Side-chain replacements in a minibinder against a Bacillota exonuclease

The target is an exonuclease from Bacillota, or possibly one domain of it: MVEHRFLAIDFEIANRNMASACSVGIVVFEDGVLVEQFYHLIKPHPTLRRFDEDFIDIHHITPDDVADACEFDALWPSLKPYFEDTYCVAHNAAFDAKVLVSLMNLYDLEDRAFYFVDTVKLSRKVFRFLPNHKLNTVAQALQLNLDHHHALSDSIAAASIVNQLMVLASEFEVKSLCETLGVGIERYVTWE

The starting design is a 91-residue minibinder: MSKVEKKLEFLKGYFAARGGPTAGFIDDVISELEKLVEKYDEFDEEDKAVIRAIGQDFIDKAKEYYASIPEEDKYNVFLLIAALQILVGFS

Co-folded model of the target and the binder:
Amino acid sequence: MVEHRFLAIDFEIANRNMASACSVGIVVFEDGVLVEQFYHLIKPHPTLRRFDEDFIDIHHITPDDVADACEFDALWPSLKPYFEDTYCVAHNAAFDAKVLVSLMNLYDLEDRAFYFVDTVKLSRKVFRFLPNHKLNTVAQALQLNLDHHHALSDSIAAASIVNQLMVLASEFEVKSLCETLGVGIERYVTWE
Amino acid sequence: MSKVEKKLEFLKGYFAARGGPTAGFIDDVISELEKLVEKYDEFDEEDKAVIRAIGQDFIDKAKEYYASIPEEDKYNVFLLIAALQILVGFS
Repeated sequence: MVEHRFLAIDFEIANRNMASACSVGIVVFEDGVLVEQFYHLIKPHPTLRRFDEDFIDIHHITPDDVADACEFDALWPSLKPYFEDTYCVAHNAAFDAKVLVSLMNLYDLEDRAFYFVDTVKLSRKVFRFLPNHKLNTVAQALQLNLDHHHALSDSIAAASIVNQLMVLASEFEVKSLCETLGVGIERYVTWE
Repeated sequence: MSKVEKKLEFLKGYFAARGGPTAGFIDDVISELEKLVEKYDEFDEEDKAVIRAIGQDFIDKAKEYYASIPEEDKYNVFLLIAALQILVGFS
């Protein structure tokens, strides 16, 4: 693991199948500074191209928006370097971790593990004064600009939560922050 | 210098750099905590219980202050409350 580095990730999905991703946002923080950001639309796998209207109402991505986008297998070589020797963070991390693993399995890309920290769990430990720990509530409390349900904006917000907690705890590595706050790092593996 | 003393020194600098109308209150809170922590060379289980009890009083004072100030001034006090909760709850 590269010390003082972490990756935040957010997916939007087209339907209830976890492999139906239609966009991905990634940001990388090193030493408290955003050093990389990535946003891409994704054309879902041919078997998963139904877009549910309630999901379109949330993230505003339509079949037409992804018509010329590549599928996840073509995108993965560009994403893979971001995941080398790093912890992943996400708001409600079980969701994004399962989307990621489901995509890896669907396209048979590689056998590996991902290590995720859930910013909801971190927020519950520290920001006990908040009425709830939804991303928009936490982002508003931290005075973050949020275009909620946009994958890049949501990734920036999740990363910013971790960065703020690192400062407040004086713990500048994901592992030491999680140890200090009593929050587990969850392991997700392909072909579970 | 103990791990807690180092964290308090960092927080004092962090909040001083942020400034604003609440900076005096925040500096007073952190400075009072620094004085209390200096009385204890190391934190054993009995010291941790004392620090948790004293720290809770500071959290309660910060929440009362938070409720009393204008909305535009609340942000740094919100961060202070979070920092104190980390220090007290997880030390």

All structures and outcomes described here are computed predictions, unverified by measurement.

Calculations indicate that Lys7→Gln with Tyr14→Ile, both in the binder's first helix, strongly disfavors complex formation. In the starting design, Lys7 forms a salt bridge with target Glu171, while Tyr14 hydrogen-bonds to target Gln164 and rests against Val167. The variant has no reliable pose, plausibly because glutamine lacks the charge and isoleucine the hydroxyl. The starting design remains the incumbent.

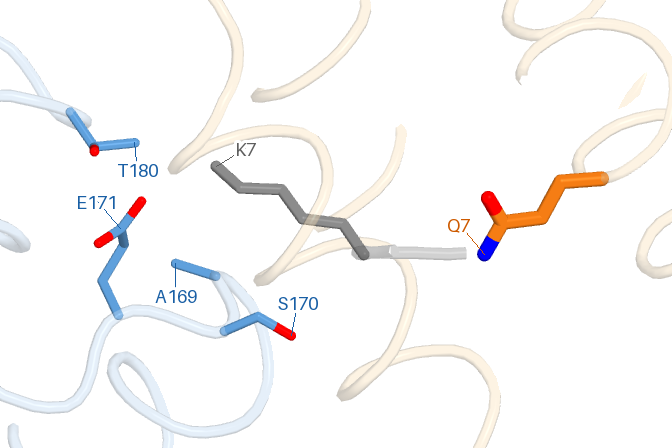
Lys7→Gln overlaid on the earlier pose, with the old side chain gray, the new one orange, and target Ala169, Ser170, Glu171 and Thr180 blue. In every panel, a dashed line is a polar contact in that particular model; a bond that most other predictions lack is treated as absent in the text.

Built from the incumbent, the Phe15→Met and Phe78→Leu design is predicted to be the weaker binder. Phe78, in the fourth helix, lies against target Phe127, Leu130 and Ala141; Leu78 meets target Val126 and Leu168 in a different pose. Met15 loses a marginal contact with target Leu168. The ring at 78 may help set the binder's orientation.

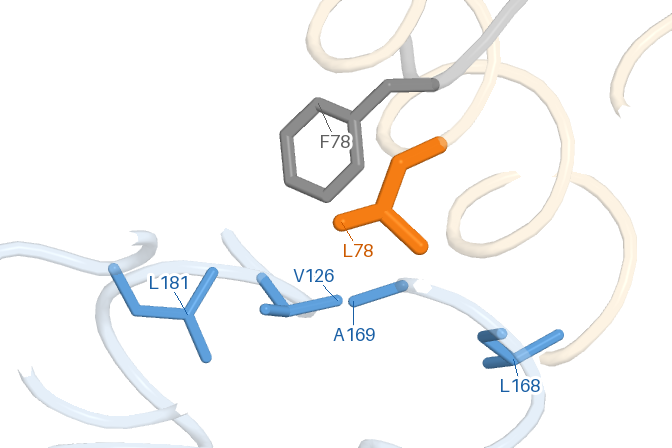
Phe78→Leu near target Val126, Leu168, Ala169 and Leu181, with the old binder overlaid on the new pose.

With Tyr14→Arg and Leu79→Glu, predicted binding is greatly diminished. The incumbent's Leu79 sits against target Gln164 and Leu168, and the variant cannot be placed with confidence. Burying a carboxylate beside a leucine is probably costly, though losing the Tyr14 contacts may also matter.

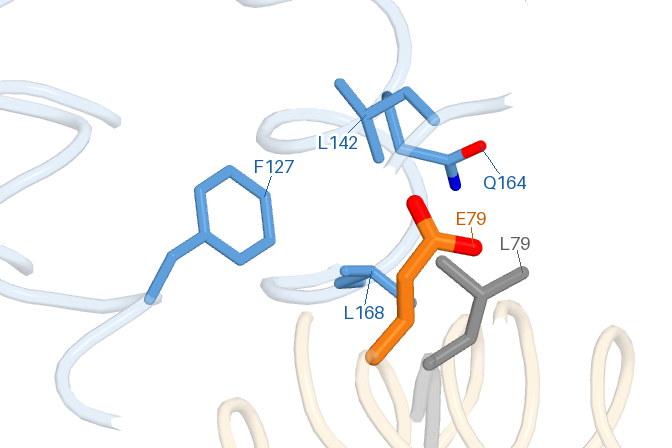
Leu79→Glu on the earlier pose, among target Phe127, Leu142, Gln164 and Leu168.

Calculations indicate that Tyr66→Glu with Ala82→Lys heavily disfavors the complex. Tyr66, in the third helix, leans on target Phe129, and Ala82, in the fourth, on target Phe127. Both replacements bring charge to an aromatic patch, which may explain why no dependable pose emerges.

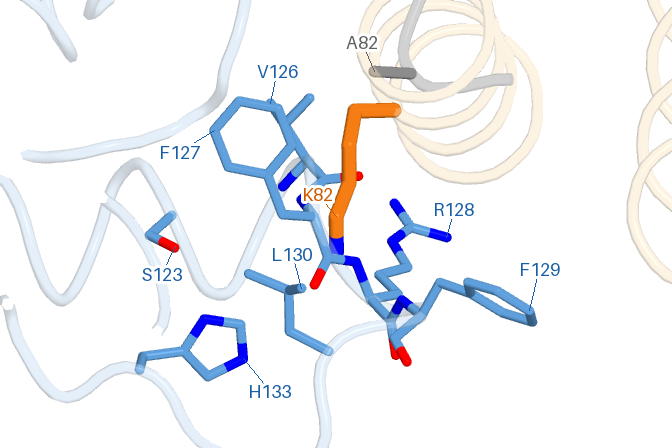
Ala82→Lys on the earlier pose, near target Val126, Phe127, Phe129 and Leu130.

The design carrying Leu11→Phe and Tyr14→Leu is expected to bind more weakly than the incumbent. Leu11 originally touches target Leu168, and Tyr14 reaches target Gln164 and Val167. The pose changes, and neither new residue keeps a steady contact, suggesting that hydrophobicity without the matching shape is insufficient here.

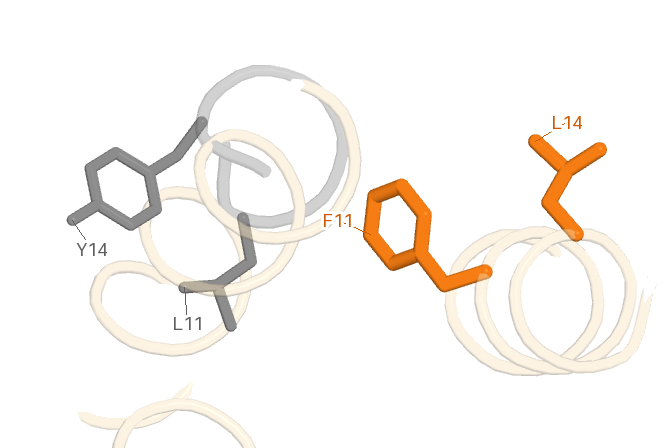
Leu11→Phe and Tyr14→Leu, with the old binder overlaid on the new pose and no target residue near enough to draw.

With Tyr75→Phe and Ala82→Thr, predicted binding is enhanced. Phe75 gives up the tyrosine's hydrogen bond to the backbone of target Leu142 but still lies against Leu142 and Gln143. Position 82 trades target Phe127 for Leu168, which threonine's methyl group may suit. Elsewhere, binder Lys7 gains packing against target Glu171, while binder Phe78 and Leu79 lose target Leu130 and Gln164, respectively. Neither replacement can be credited alone, and both pass into the new incumbent.

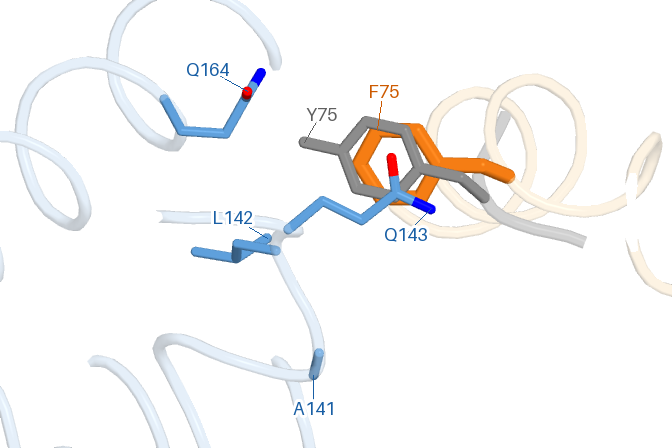
Tyr75→Phe beside target Ala141, Leu142, Gln143 and Gln164.

Calculations indicate that Phe75→Tyr with Ala83→Ser strongly disfavors association. The incumbent's Phe75 meets target Leu142 and Gln143, and its Ala83 meets target Leu168; the variant has no trustworthy pose. Since the starting design accommodates Tyr75, suspicion falls on placing serine's hydroxyl against a leucine, although that change is not isolated.

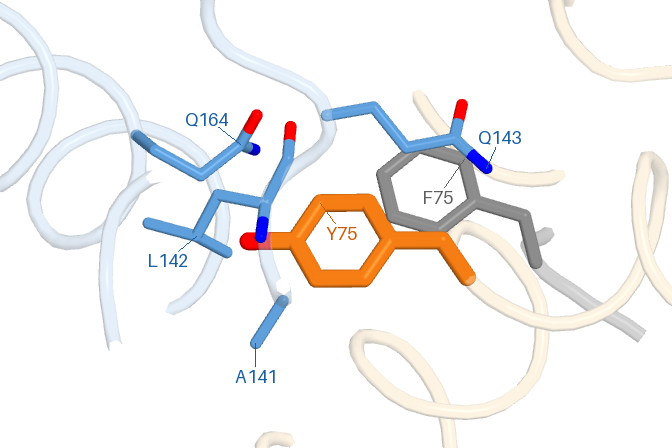
Phe75→Tyr on the earlier pose, beside target Ala141, Leu142, Gln143 and Gln164.

The Lys3→Arg and Leu11→Ile design is modelled as a much weaker binder. Lys3 pairs with target Glu171 and Leu11 touches target Leu168, but the variant finds no convincing placement. Arginine keeps the charge and isoleucine the hydrophobicity, so side-chain geometry is a likely cause.

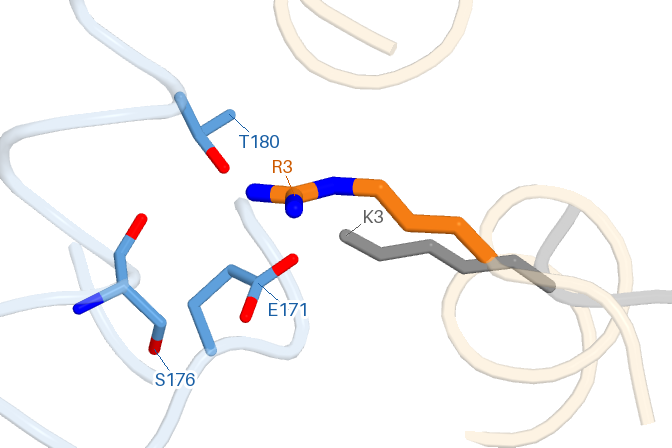
Lys3→Arg on the earlier pose, near target Glu171, Ser176 and Thr180.

With Phe10→Leu and Gln85→Asn, computed binding falls sharply. Phe10 lies across target Val167 and Phe172, whereas Gln85 only grazes target Val126. No reliable pose remains, and losing the aromatic contact seems the likelier reason.

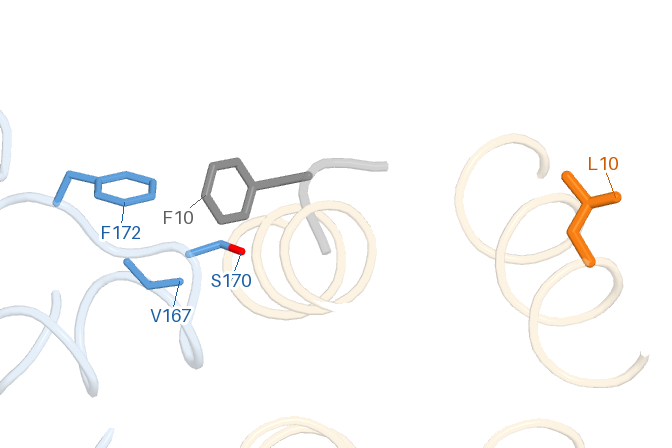
Phe10→Leu on the earlier pose, near target Val167, Ser170 and Phe172.

Calculations indicate that Lys3→His with Phe75→His greatly disfavors complex formation. His3 makes no lasting contact where lysine formed a salt bridge with target Glu171, perhaps because histidine is shorter and mostly uncharged. His75 still meets target Leu142 and Gln143, though its more polar ring may suit that surface less well.

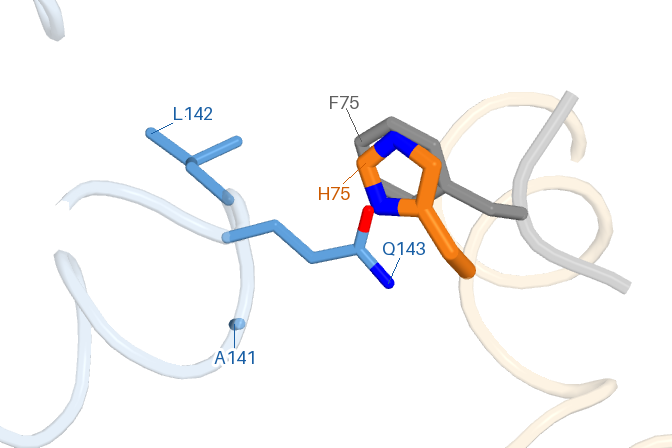
Phe75→His beside target Ala141, Leu142 and Gln143.

Built from the incumbent, the Phe75→Ile and Phe90→Leu design is predicted to bind far more weakly. Phe75 covers target Leu142 and Gln143, while Phe90, in the binder's terminal loop, brushes target Lys125. The variant's placement is uncertain; smaller aliphatic side chains may fail to cover what a flat ring does.

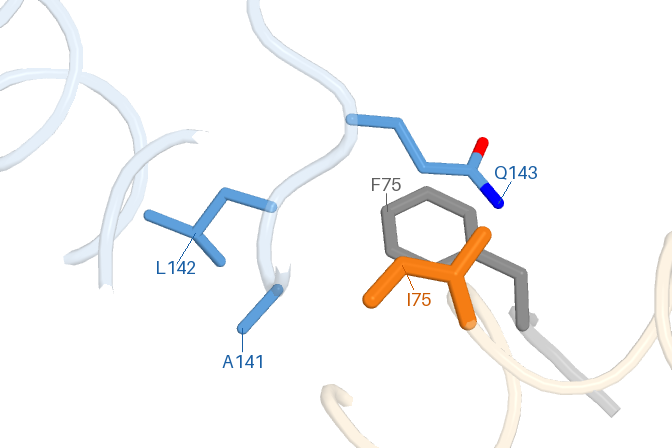
Phe75→Ile on the earlier pose, beside target Ala141, Leu142 and Gln143.

With Lys3→Arg and Leu11→Val, expected binding is severely diminished. The incumbent uses these positions to reach target Glu171 and Leu168, and the variant has no dependable pose. Valine, like isoleucine, branches close to the backbone and may fit this helical site poorly. Both of those designs also carry Arg3, however, so the arginine could equally be responsible.

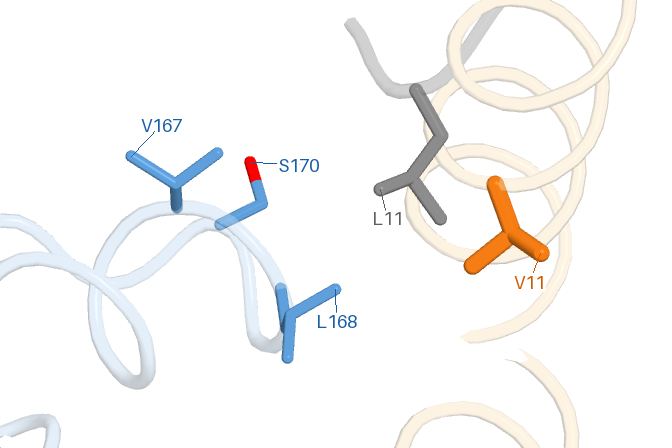
Leu11→Val near target Val167, Leu168 and Ser170.

Calculations indicate that Phe10→Tyr with Leu79→Ala strongly disfavors the complex. Tyr10 keeps target Phe172, adds Ser170, and exchanges packing against Val167 for a hydrogen bond to its backbone. Ala79 still touches target Leu168, and binder Phe78 and Thr82 gain target Ala141 and Phe127, respectively. However, binder Lys3 loses its salt bridge, and Lys7 no longer rests against target Ser170 and Glu171. Those losses and the reduced bulk at 79 may outweigh the gains.

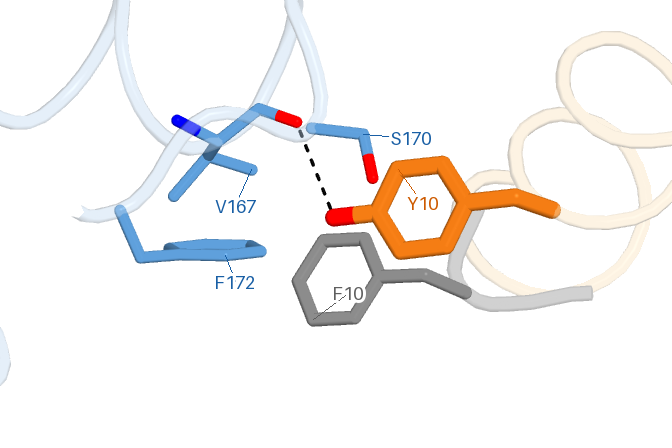
Phe10→Tyr beside target Val167, Ser170 and Phe172.

The Ala83→Ser and Phe90→Met design is modelled as by far the weaker binder. In the incumbent, Ala83 sits against target Leu168 and Phe90 grazes target Lys125; the variant cannot be placed reliably. This repeats the earlier result with Ser83 and suggests that a hydroxyl is unwelcome there, although Met90 may contribute.

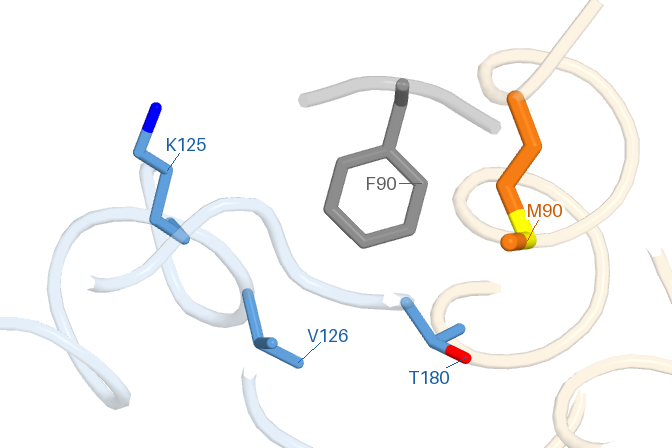
Phe90→Met on the earlier pose, near target Lys125, Val126 and Thr180.

With Lys7→Tyr and Tyr14→Gln, predicted binding drops steeply. Tyr7 leaves target Ser170 and Glu171 to lie against Leu168 and Ala169, hydrogen-bonding to the Leu168 backbone. Gln14 loses the bond to target Gln164 and only skims Val167. Binder Lys63 and Tyr66 gain target Phe129, and binder Phe78 gains target Leu130. These additions apparently cannot offset losing both salt bridges to target Glu171 and the contacts of binder Leu11 and Ala83 with target Leu168.

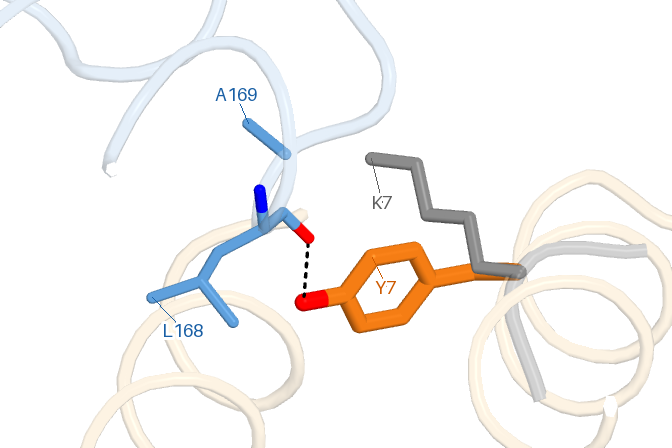
Lys7→Tyr near target Leu168 and Ala169, with the old binder overlaid on the new pose.

Calculations indicate that Glu34→Leu with Glu38→Ser favors complex formation. Both positions lie in the binder's second helix and make no persistent target contact before or after, so their contacts do not explain the gain. Removing two negative charges might act through overall electrostatics or the binder's own fold. Both replacements are carried into the new incumbent.

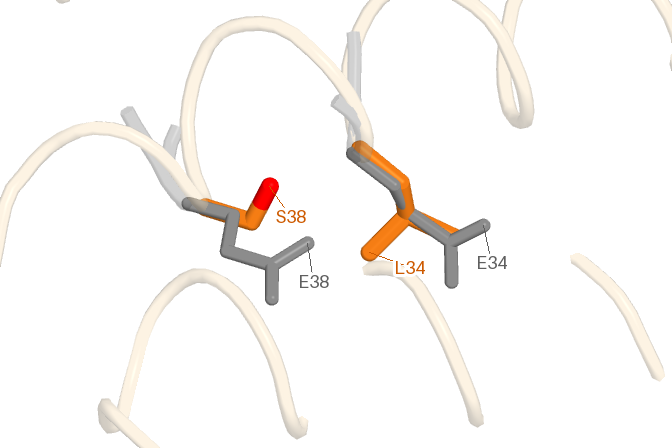
Glu34→Leu and Glu38→Ser, with no target residue near enough to draw.

Built from that incumbent, the Lys7→Thr and Ile86→Tyr design is expected to be a much weaker binder. Lys7 pairs with target Glu171 and here also hydrogen-bonds to the backbone of target Ala169, while Ile86 nestles among target Val126, Leu168, Ala169 and Leu181. No credible pose emerges for the variant. Threonine cannot supply the salt bridge, and tyrosine may be too large for the hydrophobic pocket.

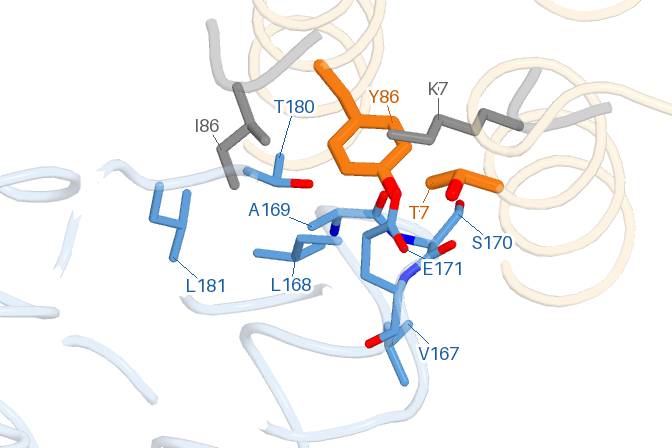
Ile86→Tyr and Lys7→Thr on the earlier pose, near target Leu168, Ala169, Ser170, Glu171 and Leu181.

With Leu87→Ile and Ser91→Leu, predicted binding is roughly preserved. Neither position, one in the fourth helix and one at the end of the chain, holds a steady target contact in either design, which fits the neutral result. The incumbent is retained without these replacements.

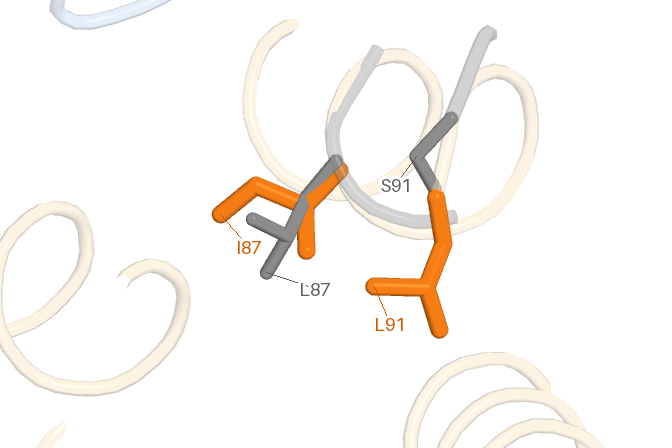
Leu87→Ile and Ser91→Leu, with no target residue close enough to show.

The best design overall carries Glu34→Leu, Glu38→Ser, Tyr75→Phe and Ala82→Thr. It is predicted to bind far better than the starting design, and its interface is modelled with confidence. Its sequence is: MSKVEKKLEFLKGYFAARGGPTAGFIDDVISELLKLVSKYDEFDEEDKAVIRAIGQDFIDKAKEYYASIPEEDKFNVFLLITALQILVGFS

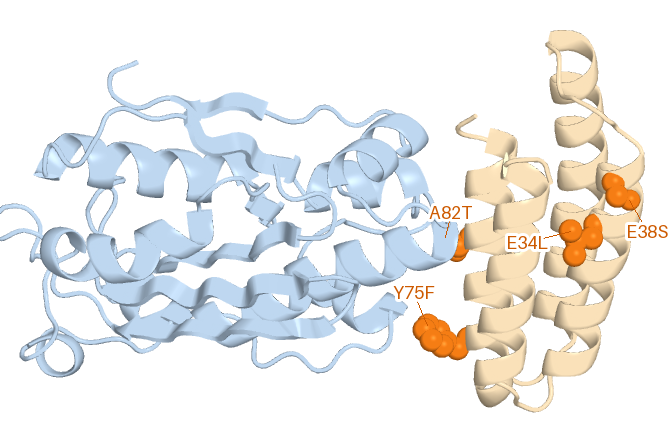
The whole final complex, with the target pale blue, the binder pale orange, and the side chains that differ from the start as orange spheres.

The predictions favor a binder whose first and fourth helices surround target Leu168 with closely fitted, largely nonpolar side chains: Leu11, Leu79, Thr82, Ala83 and Ile86. Around that center they favor aromatic rings, with Phe10 against target Val167 and Phe172, Phe75 against target Leu142 and Gln143, Phe78 against target Phe127 and Phe129, and Phe90 against target Lys125 and Leu181. The polar anchors are Lys3 and Lys7, both paired with target Glu171, and Tyr14, hydrogen-bonded to target Gln164. Away from the interface, Leu34 and Ser38 together are preferred to the glutamates.

The predictions disfavor designs that put charge at binder position 79 or 82, serine at 83 or a bulky ring at 86, and those that replace the anchors or trade interface rings for aliphatic side chains. Even conservative replacements at the interface often fare poorly, and a new hydrogen bond does not ensure a gain. Because every design changes two positions at once, these preferences at single positions remain inferences.